User: The target is a four-helix bundle protein from Helicobacter, possibly just one domain of it, and the binder is a 66-residue minibinder.

Target sequence: MERHKSPKELENESNIEKLKAEVLEMYAKEREREREKAIENYFSQKDLKFVNEYIVFLTQLNLYLNHFPRHEKFALSSQIRNRAYEVYELMIQSRKKWHKKTSLTNLDMSLELLKMDIYLAYKLGYFDYSKECKEGIKGAKRYGILQLMLSKIGAQVGAWIKVARENENW

Starting binder: QELTLESFLEKFEELTGVSSESLSEEFKDQLEEMVNFLNKEGVISMDDFSEEDYQTIVQALVEGLQ

Predicted complex (target, then binder):
């Protein structure tokens, strides 16, 4: 009961298979474009995450700086705040530049100087304010929290430097 | 309760519902350095930490997990 297929039926089946192959190729190309967009979106989110983490640190730092002695307003308080903004600017600069050696080296150095200025403020007792807590303990907690945030940020800068050194953009 | 890396991580997991095992070893080392510093400075009890202190650190951890 099987009949031979006509020349027209064989031609139609060949055209259908060719169309199926074209559709599969179009679908594969679309999936590749979607993968490329997802990769680009991931990198964009990572950059925003790093900057947002630093902004969280800045926010916390500024809350503590507002309680420093008034005689430091145009001295250590101002110096710490200005260095913190310089670090932020160097992060942005390092994202923009292709050859990253100078900007990342400056970022790493500026971050270290910021850490040292904040440590100095701790040793001078400038985090020891408020009557709500045992003296010294509250200052140690405030500095410890900032040190943790800075250690995490510093690790990310270090990783960035390592990747840049291994690439042609150092 | 004494302030240790273990008791701190238990509190973090209690507050967030997120397993401490999802945290990187590097970040756990950084947390341990903070706890050790605090112990040396006389912060030796979990009761020495305010809810605000925990919230600040948890926010930093959430940013790092994303």

Where is the site?

Advisor: It is mostly helical, taking in the target's Lys49 to Tyr64, Tyr122, and Lys134 to Ala155. The binder meets it with its second and third helices and the loop between them. None of these binders has been made or tested, so every structure and binding effect is a prediction.

User: Step one swaps the binder's Phe37Ala + Glu63Asp. Phe37 rests against the target's Tyr122, Ala140, Tyr143 and Gly144, while Glu63 only skims its Lys49, Glu53, Val56 and Lys152. What happens?

Advisor: The pair is predicted to impair binding severely, and no reliable pose emerges. Losing the ring probably leaves a hollow, though the swaps cannot be judged separately.

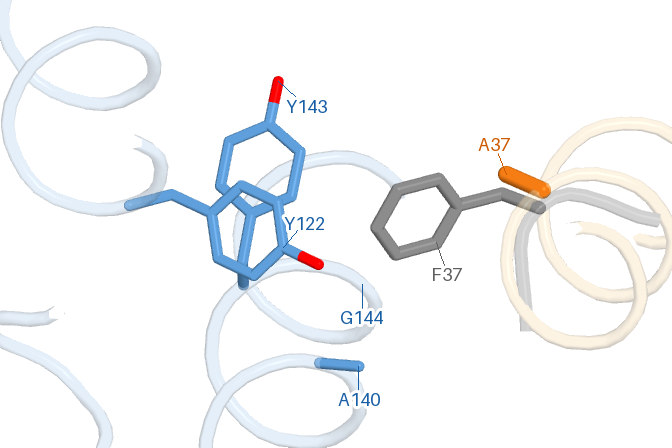
Phe37Ala, overlaid on the earlier pose, with the old side chain gray, the new one orange and the target's Tyr122, Ala140, Tyr143 and Gly144 blue. Throughout, dashed lines are the polar contacts of just the one model drawn; the text counts only contacts that most of the models share.

User: What about Met34His + Ile57Phe? Met34 lies on the target's Gly144 and Leu148, and Ile57 on its Ile145.

Advisor: This is a far poorer predicted binder, with no dependable placement. Either rigid ring may fit badly where an aliphatic chain sat.

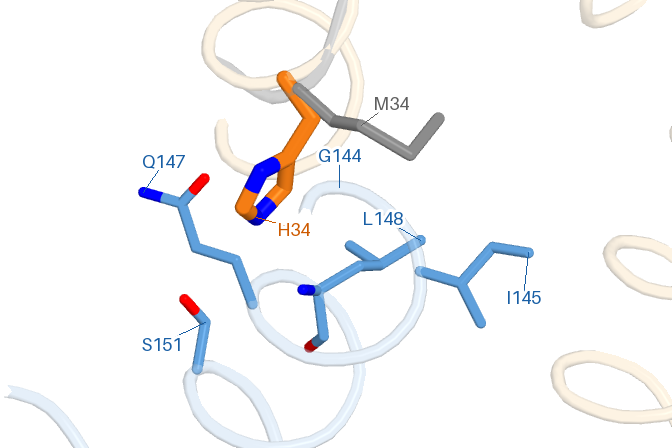
Met34His near the target's Gly144, Ile145 and Leu148.

User: And Ile57Lys alone, at that contact with the target's Ile145?

Advisor: Predicted binding is greatly impaired, and the pose becomes uncertain. Lysine likely brings a charge into a nonpolar patch, where shedding water is costly.

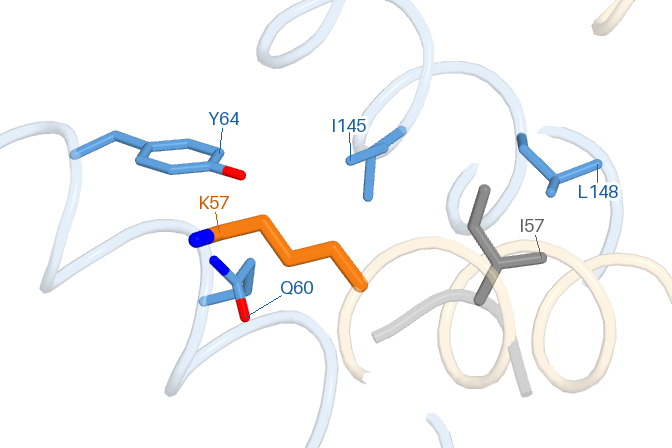
Ile57Lys on the earlier pose, near the target's Gln60, Tyr64, Ile145 and Leu148.

User: Thr56 leans on the target's Gln60. How does Thr56Gln fare?

Advisor: It is a poorer predicted binder. Gln56 only brushes the target's Gln60, Tyr64 and Ile145, so a longer polar chain seems to settle less snugly than a compact, branched one.

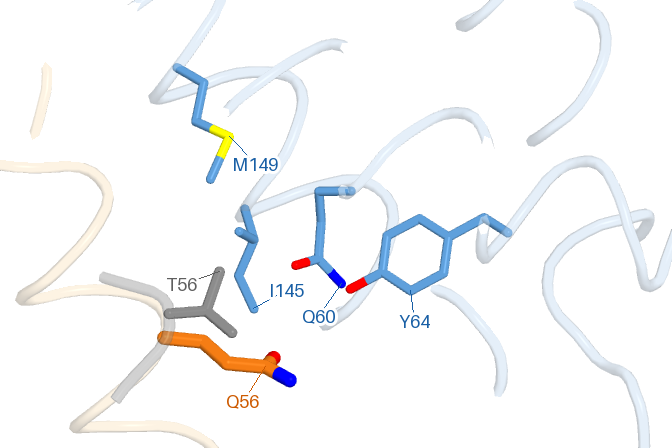
Thr56Gln beside the target's Gln60, Tyr64 and Ile145.

User: Next is Gly64Lys. The glycine hardly reaches the target's Glu53 and Lys152.

Advisor: The swap is predicted to impair binding. Lys64 lies against the target's Lys152, and the like charges may repel.

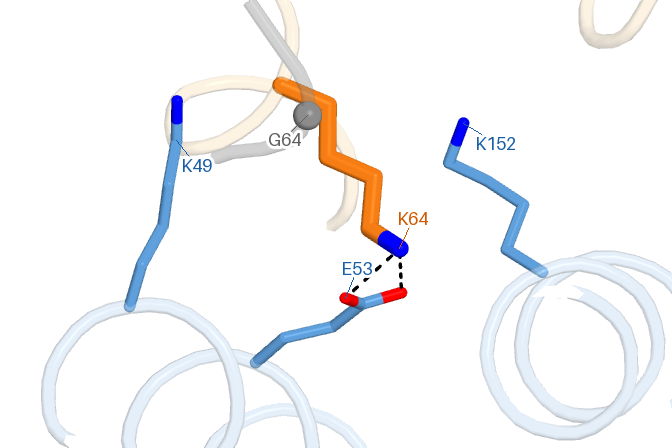
Gly64Lys with the target's Lys49, Glu53 and Lys152.

User: What of Ser50Thr + Thr56Ile? Ser50, in the loop, grazes the target's Lys141, and Thr56 meets its Gln60.

Advisor: Together they are predicted to improve binding, and this becomes the running best. Thr50 still only grazes Lys141, while Ile56 keeps Gln60 and adds the target's Ile145. That nonpolar contact is a plausible reason, though neither swap is tried alone.

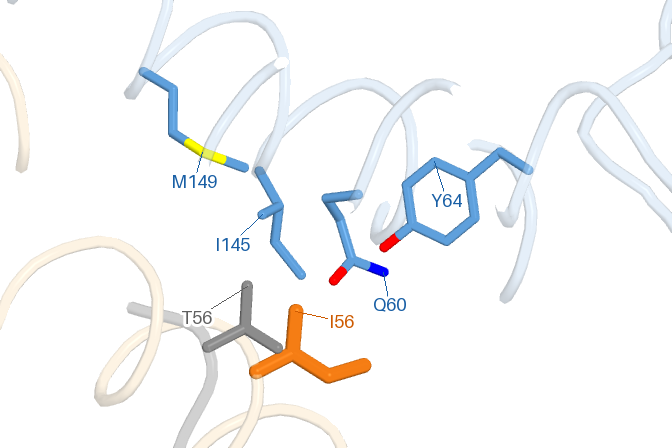
Thr56Ile among the target's Gln60, Tyr64, Ile145 and Met149.

User: From there, Phe49Tyr + Ile56Met? Phe49 rests on the target's Lys141, and Ile56 on its Gln60 and Ile145.

Advisor: The result is a much poorer predicted binder that finds no trustworthy pose. The added hydroxyl may be hard to accommodate, or flexible methionine may fill isoleucine's place badly.

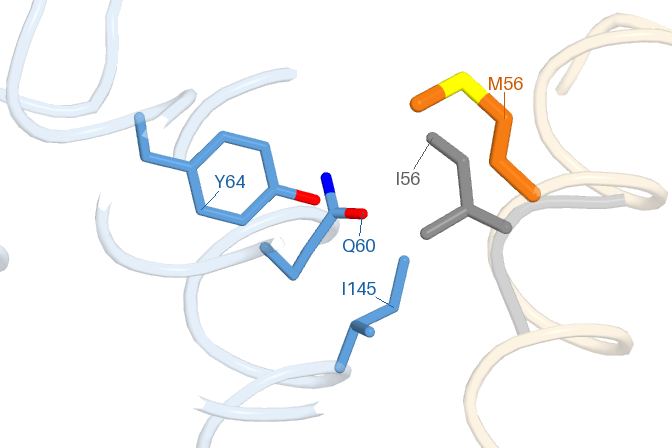
Ile56Met on the earlier pose, by the target's Gln60, Tyr64 and Ile145.

User: Consider Met34Lys + Glu41His. Met34 covers the target's Gly144 and Leu148, while Glu41 hydrogen-bonds to its Tyr122 and touches Ala140.

Advisor: These swaps are predicted to impair binding sharply, leaving the placement unresolved. A charge on a nonpolar surface could explain it, as could losing the carboxylate that pairs with the tyrosine.

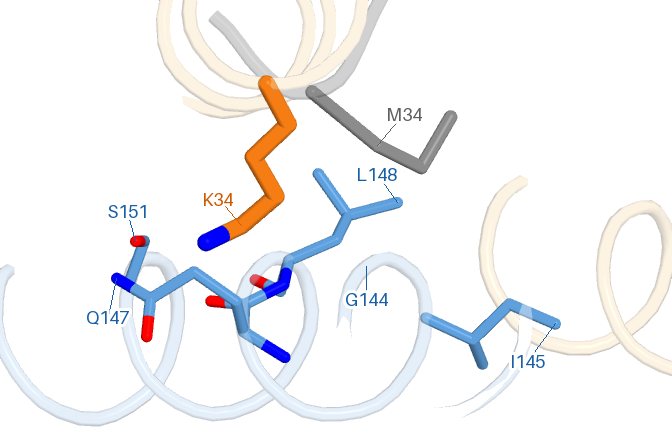
Met34Lys on the earlier pose, near the target's Gly144 and Leu148.

User: How about Phe37Met + Asp48Gln? Phe37 spans the target's Tyr122, Ala140, Tyr143 and Gly144, and Asp48 makes a backbone hydrogen bond with its Lys141.

Advisor: It is a far poorer predicted binder, without a credible pose. Methionine lacks the ring's broad face and glutamine removes a negative charge near lysines, so either may contribute.

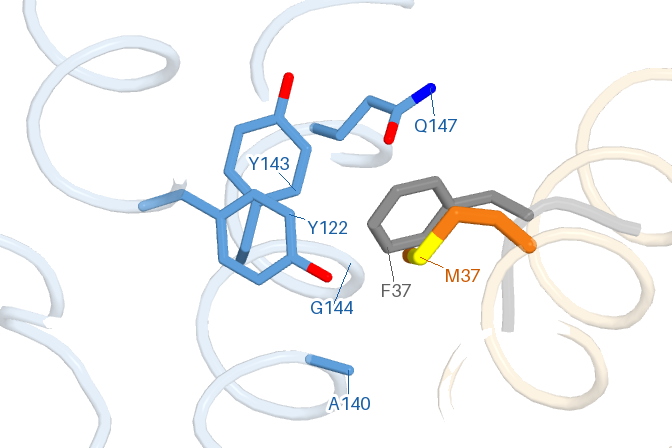
Phe37Met with the target's Tyr122, Ala140, Tyr143 and Gly144.

User: Glu26 just reaches the target's Ala155. What does Glu26Ser do?

Advisor: Predicted binding is essentially unchanged, and the running best stays. Ser26 has no lasting contact, which suggests a peripheral position. Leu38 and Val43 also lose the target's Lys141, and Ile56 its Ile145, at no apparent cost.

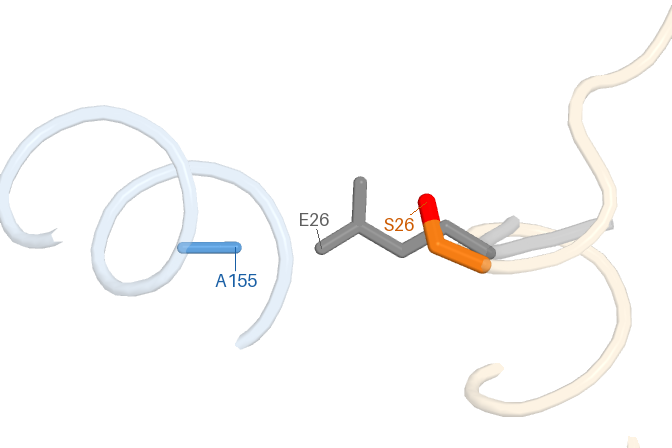
Glu26Ser and the target's Ala155.

User: Now Leu38Ile + Gly64Arg. Leu38 sits on the target's Ala140 and Lys141, and Gly64 is at the fringe of its Glu53 and Lys152.

Advisor: The combination is predicted to impair binding heavily, and no convincing pose forms. Arginine may repeat lysine's charge problem at 64, while isoleucine's branching may disturb the fit at 38.

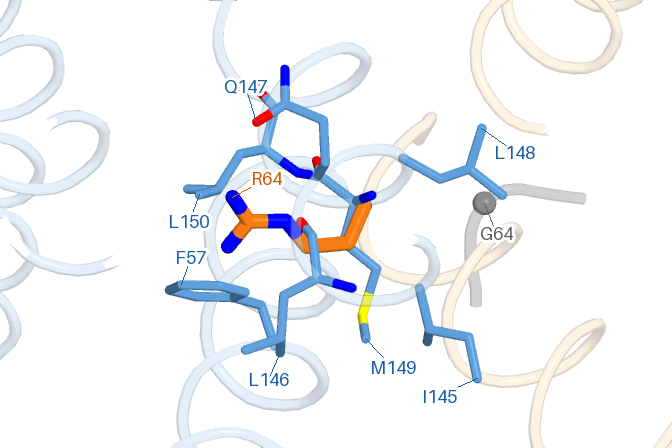
Gly64Arg on the earlier pose, with the target's Phe57 and Ile145 through Leu150.

User: And Leu31Val + Ile56His? Leu31 contacts the target's Leu148, and Ile56 its Gln60 and Ile145.

Advisor: This makes a much poorer predicted binder. The pose moves: Val31 keeps Leu148, the binder's Leu61 joins it there, and His56 holds no stable contact. Shortening one nonpolar chain and making another polar may loosen the fit.

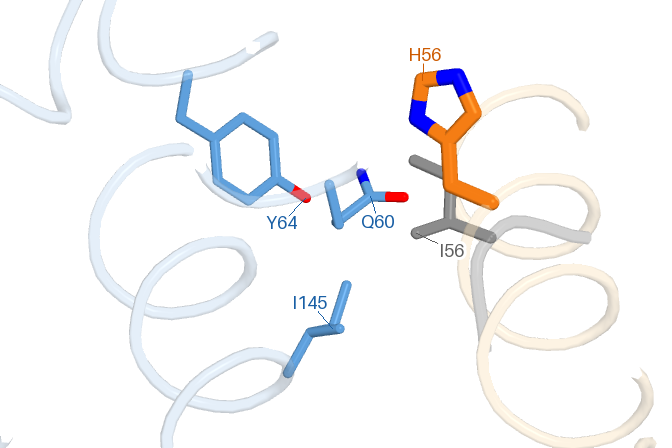
Ile56His with the target's Gln60, Tyr64 and Ile145.

User: What does Phe37Leu do by itself, where the ring meets the target's Tyr122, Ala140, Tyr143 and Gly144?

Advisor: It is predicted to impair binding. Leu37 retains only Tyr143. Being hydrophobic is apparently not enough, and the patch seems to need the ring's reach and flatness.

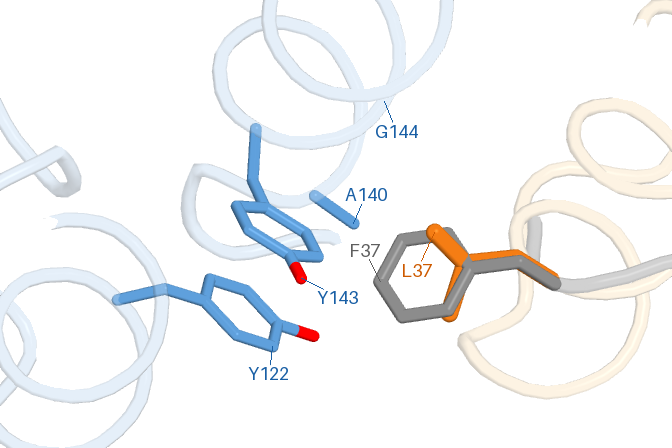
Phe37Leu facing the target's Tyr122, Ala140, Tyr143 and Gly144.

User: The next step is Phe27Val + Glu63Leu. In the running best, Phe27 lies against the target's Leu148 and Lys152, and Glu63 against its Val56.

Advisor: This is a better predicted binder and the new running best. Val27 only skims Lys152, while Leu63 rests on the target's Glu53 and Val56, and Gly64 gains a backbone hydrogen bond with that Glu53. Leu38, Asp53 and Ile56 give up some packing on the target's Lys141 and Ile145. Leucine plausibly suits Val56 and removes repulsion from Glu53, but the credit cannot be divided.

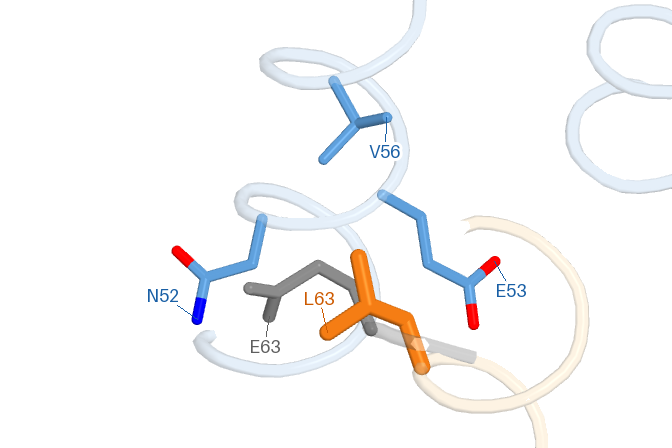
Glu63Leu beside the target's Asn52, Glu53 and Val56.

User: Then Glu26Ile + Phe49Asn? Glu26 grazes the target's Ala155, and Phe49 now touches its Lys141 and Ile145.

Advisor: Predicted binding is badly impaired, with no reliable pose. Since position 26 tolerates serine, losing the ring at 49 is the likelier cause, though isoleucine may also matter.

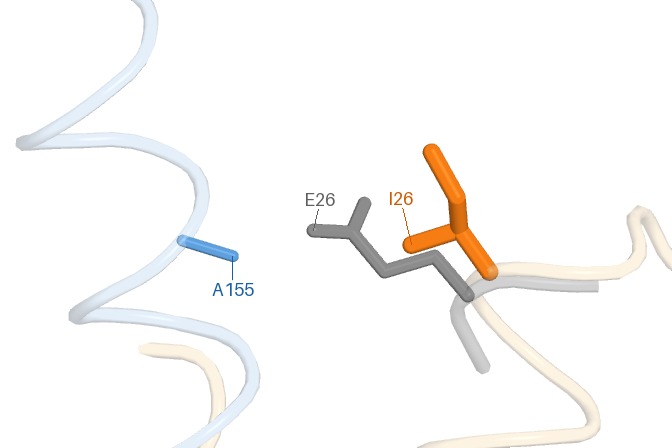
Glu26Ile on the earlier pose, near the target's Ala155.

User: What about Leu31Tyr + Leu63Lys? Leu31 meets the target's Leu148, and Leu63 its Glu53 and Val56.

Advisor: The variant is a far poorer predicted binder. It sits differently, with Tyr31 still on Leu148 but Lys63 scarcely reaching Val56. Ile56 loses the target's Gln60 and Gly64 its bond with Glu53, although the binder's Asp53 packs against Lys141 again. Added bulk at 31 or charge at 63 may displace the helices.

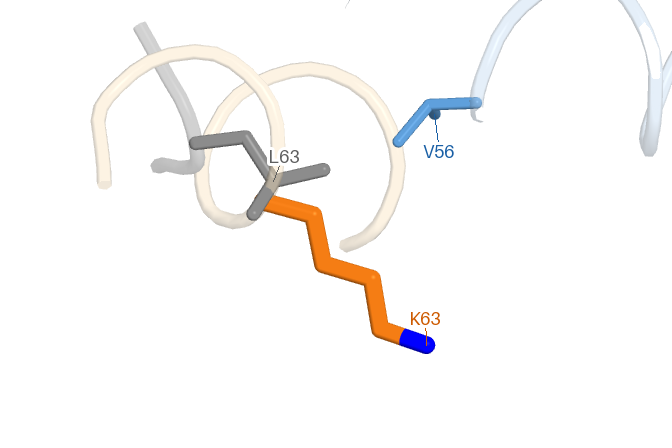
Leu63Lys and the target's Val56, with the old binder laid onto the new pose.

User: How does Gln30Asp + Gly64Glu fare? Gln30 hydrogen-bonds to the backbone of the target's Ser151 and rests on Ser151 and Lys152. Gly64 makes backbone hydrogen bonds with the target's Lys49 and Glu53.

Advisor: The pair is predicted to impair binding. Asp30 still hydrogen-bonds to Ser151 but loses the packing. Glu64 keeps the Lys49 bond, drops the Glu53 bond and forms a salt bridge with Lys152. The bridge apparently does not repay those losses.

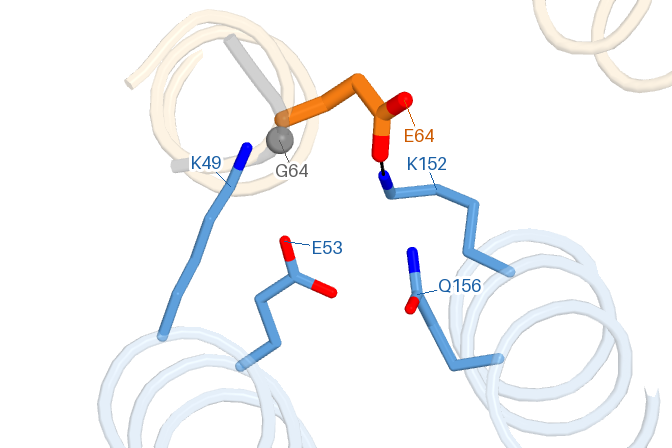
Gly64Glu with the target's Lys49, Glu53 and Lys152.

User: Ala60 sits against the target's Met149. What happens with Ala60Asp?

Advisor: It is predicted to improve binding and becomes the running best. Asp60 keeps Met149 and adds a salt bridge and a backbone hydrogen bond with the target's Lys152, though Gly64 loses its bond with the target's Glu53. The short acid seems well placed to pair with the lysine while preserving the packing.

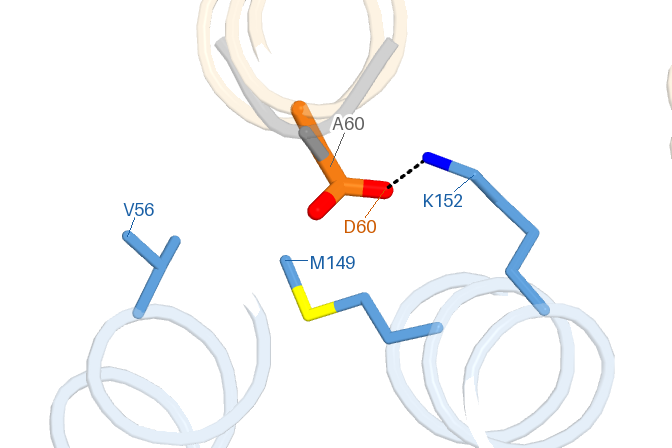
Ala60Asp among the target's Val56, Met149 and Lys152.

User: And Leu38Tyr + Ile56Ser? Leu38 now rests on the target's Ala140, and Ile56 on its Gln60.

Advisor: That gives a much poorer predicted binder, with no dependable pose. Tyrosine may crowd the interface, or serine may leave a gap.

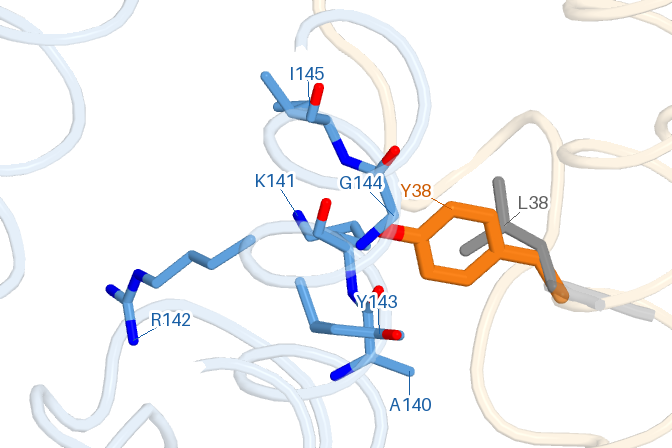
Leu38Tyr on the earlier pose, by the target's Ala140 through Ile145.

User: Which design is best overall?

Advisor: The one carrying Phe27Val + Ser50Thr + Thr56Ile + Ala60Asp + Glu63Leu. It is a far better predicted binder than the start, and its interface is modelled with confidence.

Its sequence: QELTLESFLEKFEELTGVSSESLSEEVKDQLEEMVNFLNKEGVISMDDFTEEDYQIIVQDLVLGLQ

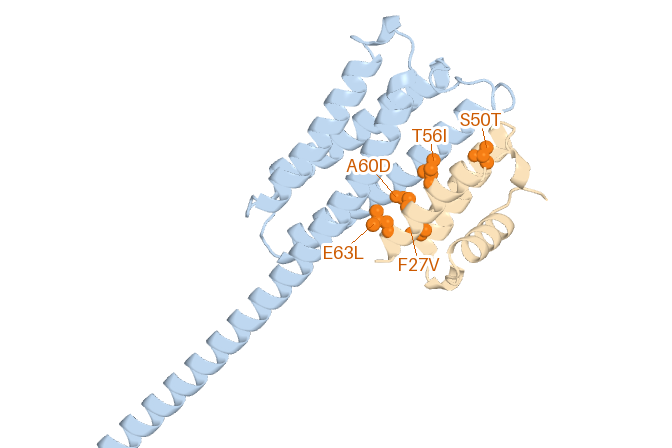
The final complex, with the target pale blue, the binder pale orange and side chains that differ from the start as orange spheres.

User: So what does this target want from a binder?

Advisor: The predictions favor a nonpolar center with polar partners around it. The clearest evidence, from single swaps, supports Phe37 over the target's Tyr122, Ala140, Tyr143 and Gly144, Ile57 on its Ile145, and Asp60 paired with its Lys152.

Paired swaps give less certain support to aliphatic chains at binder positions 31, 34 and 38 along the target's Ala140 to Leu148, Phe49 on its Lys141, Ile56 by its Gln60, and Leu63 on its Val56. In the final model, the binder's Gln30 and Glu41 hydrogen-bond to the target's Ser151 and Tyr122, and the binder's Asp48 and Asp53 form salt bridges with Lys134 and Lys141 respectively.

The predictions argue against shrinking the ring at 37, putting a charge at 57, lengthening 56 into a polar chain, or replacing Gly64, especially with a positive residue near the target's Lys152.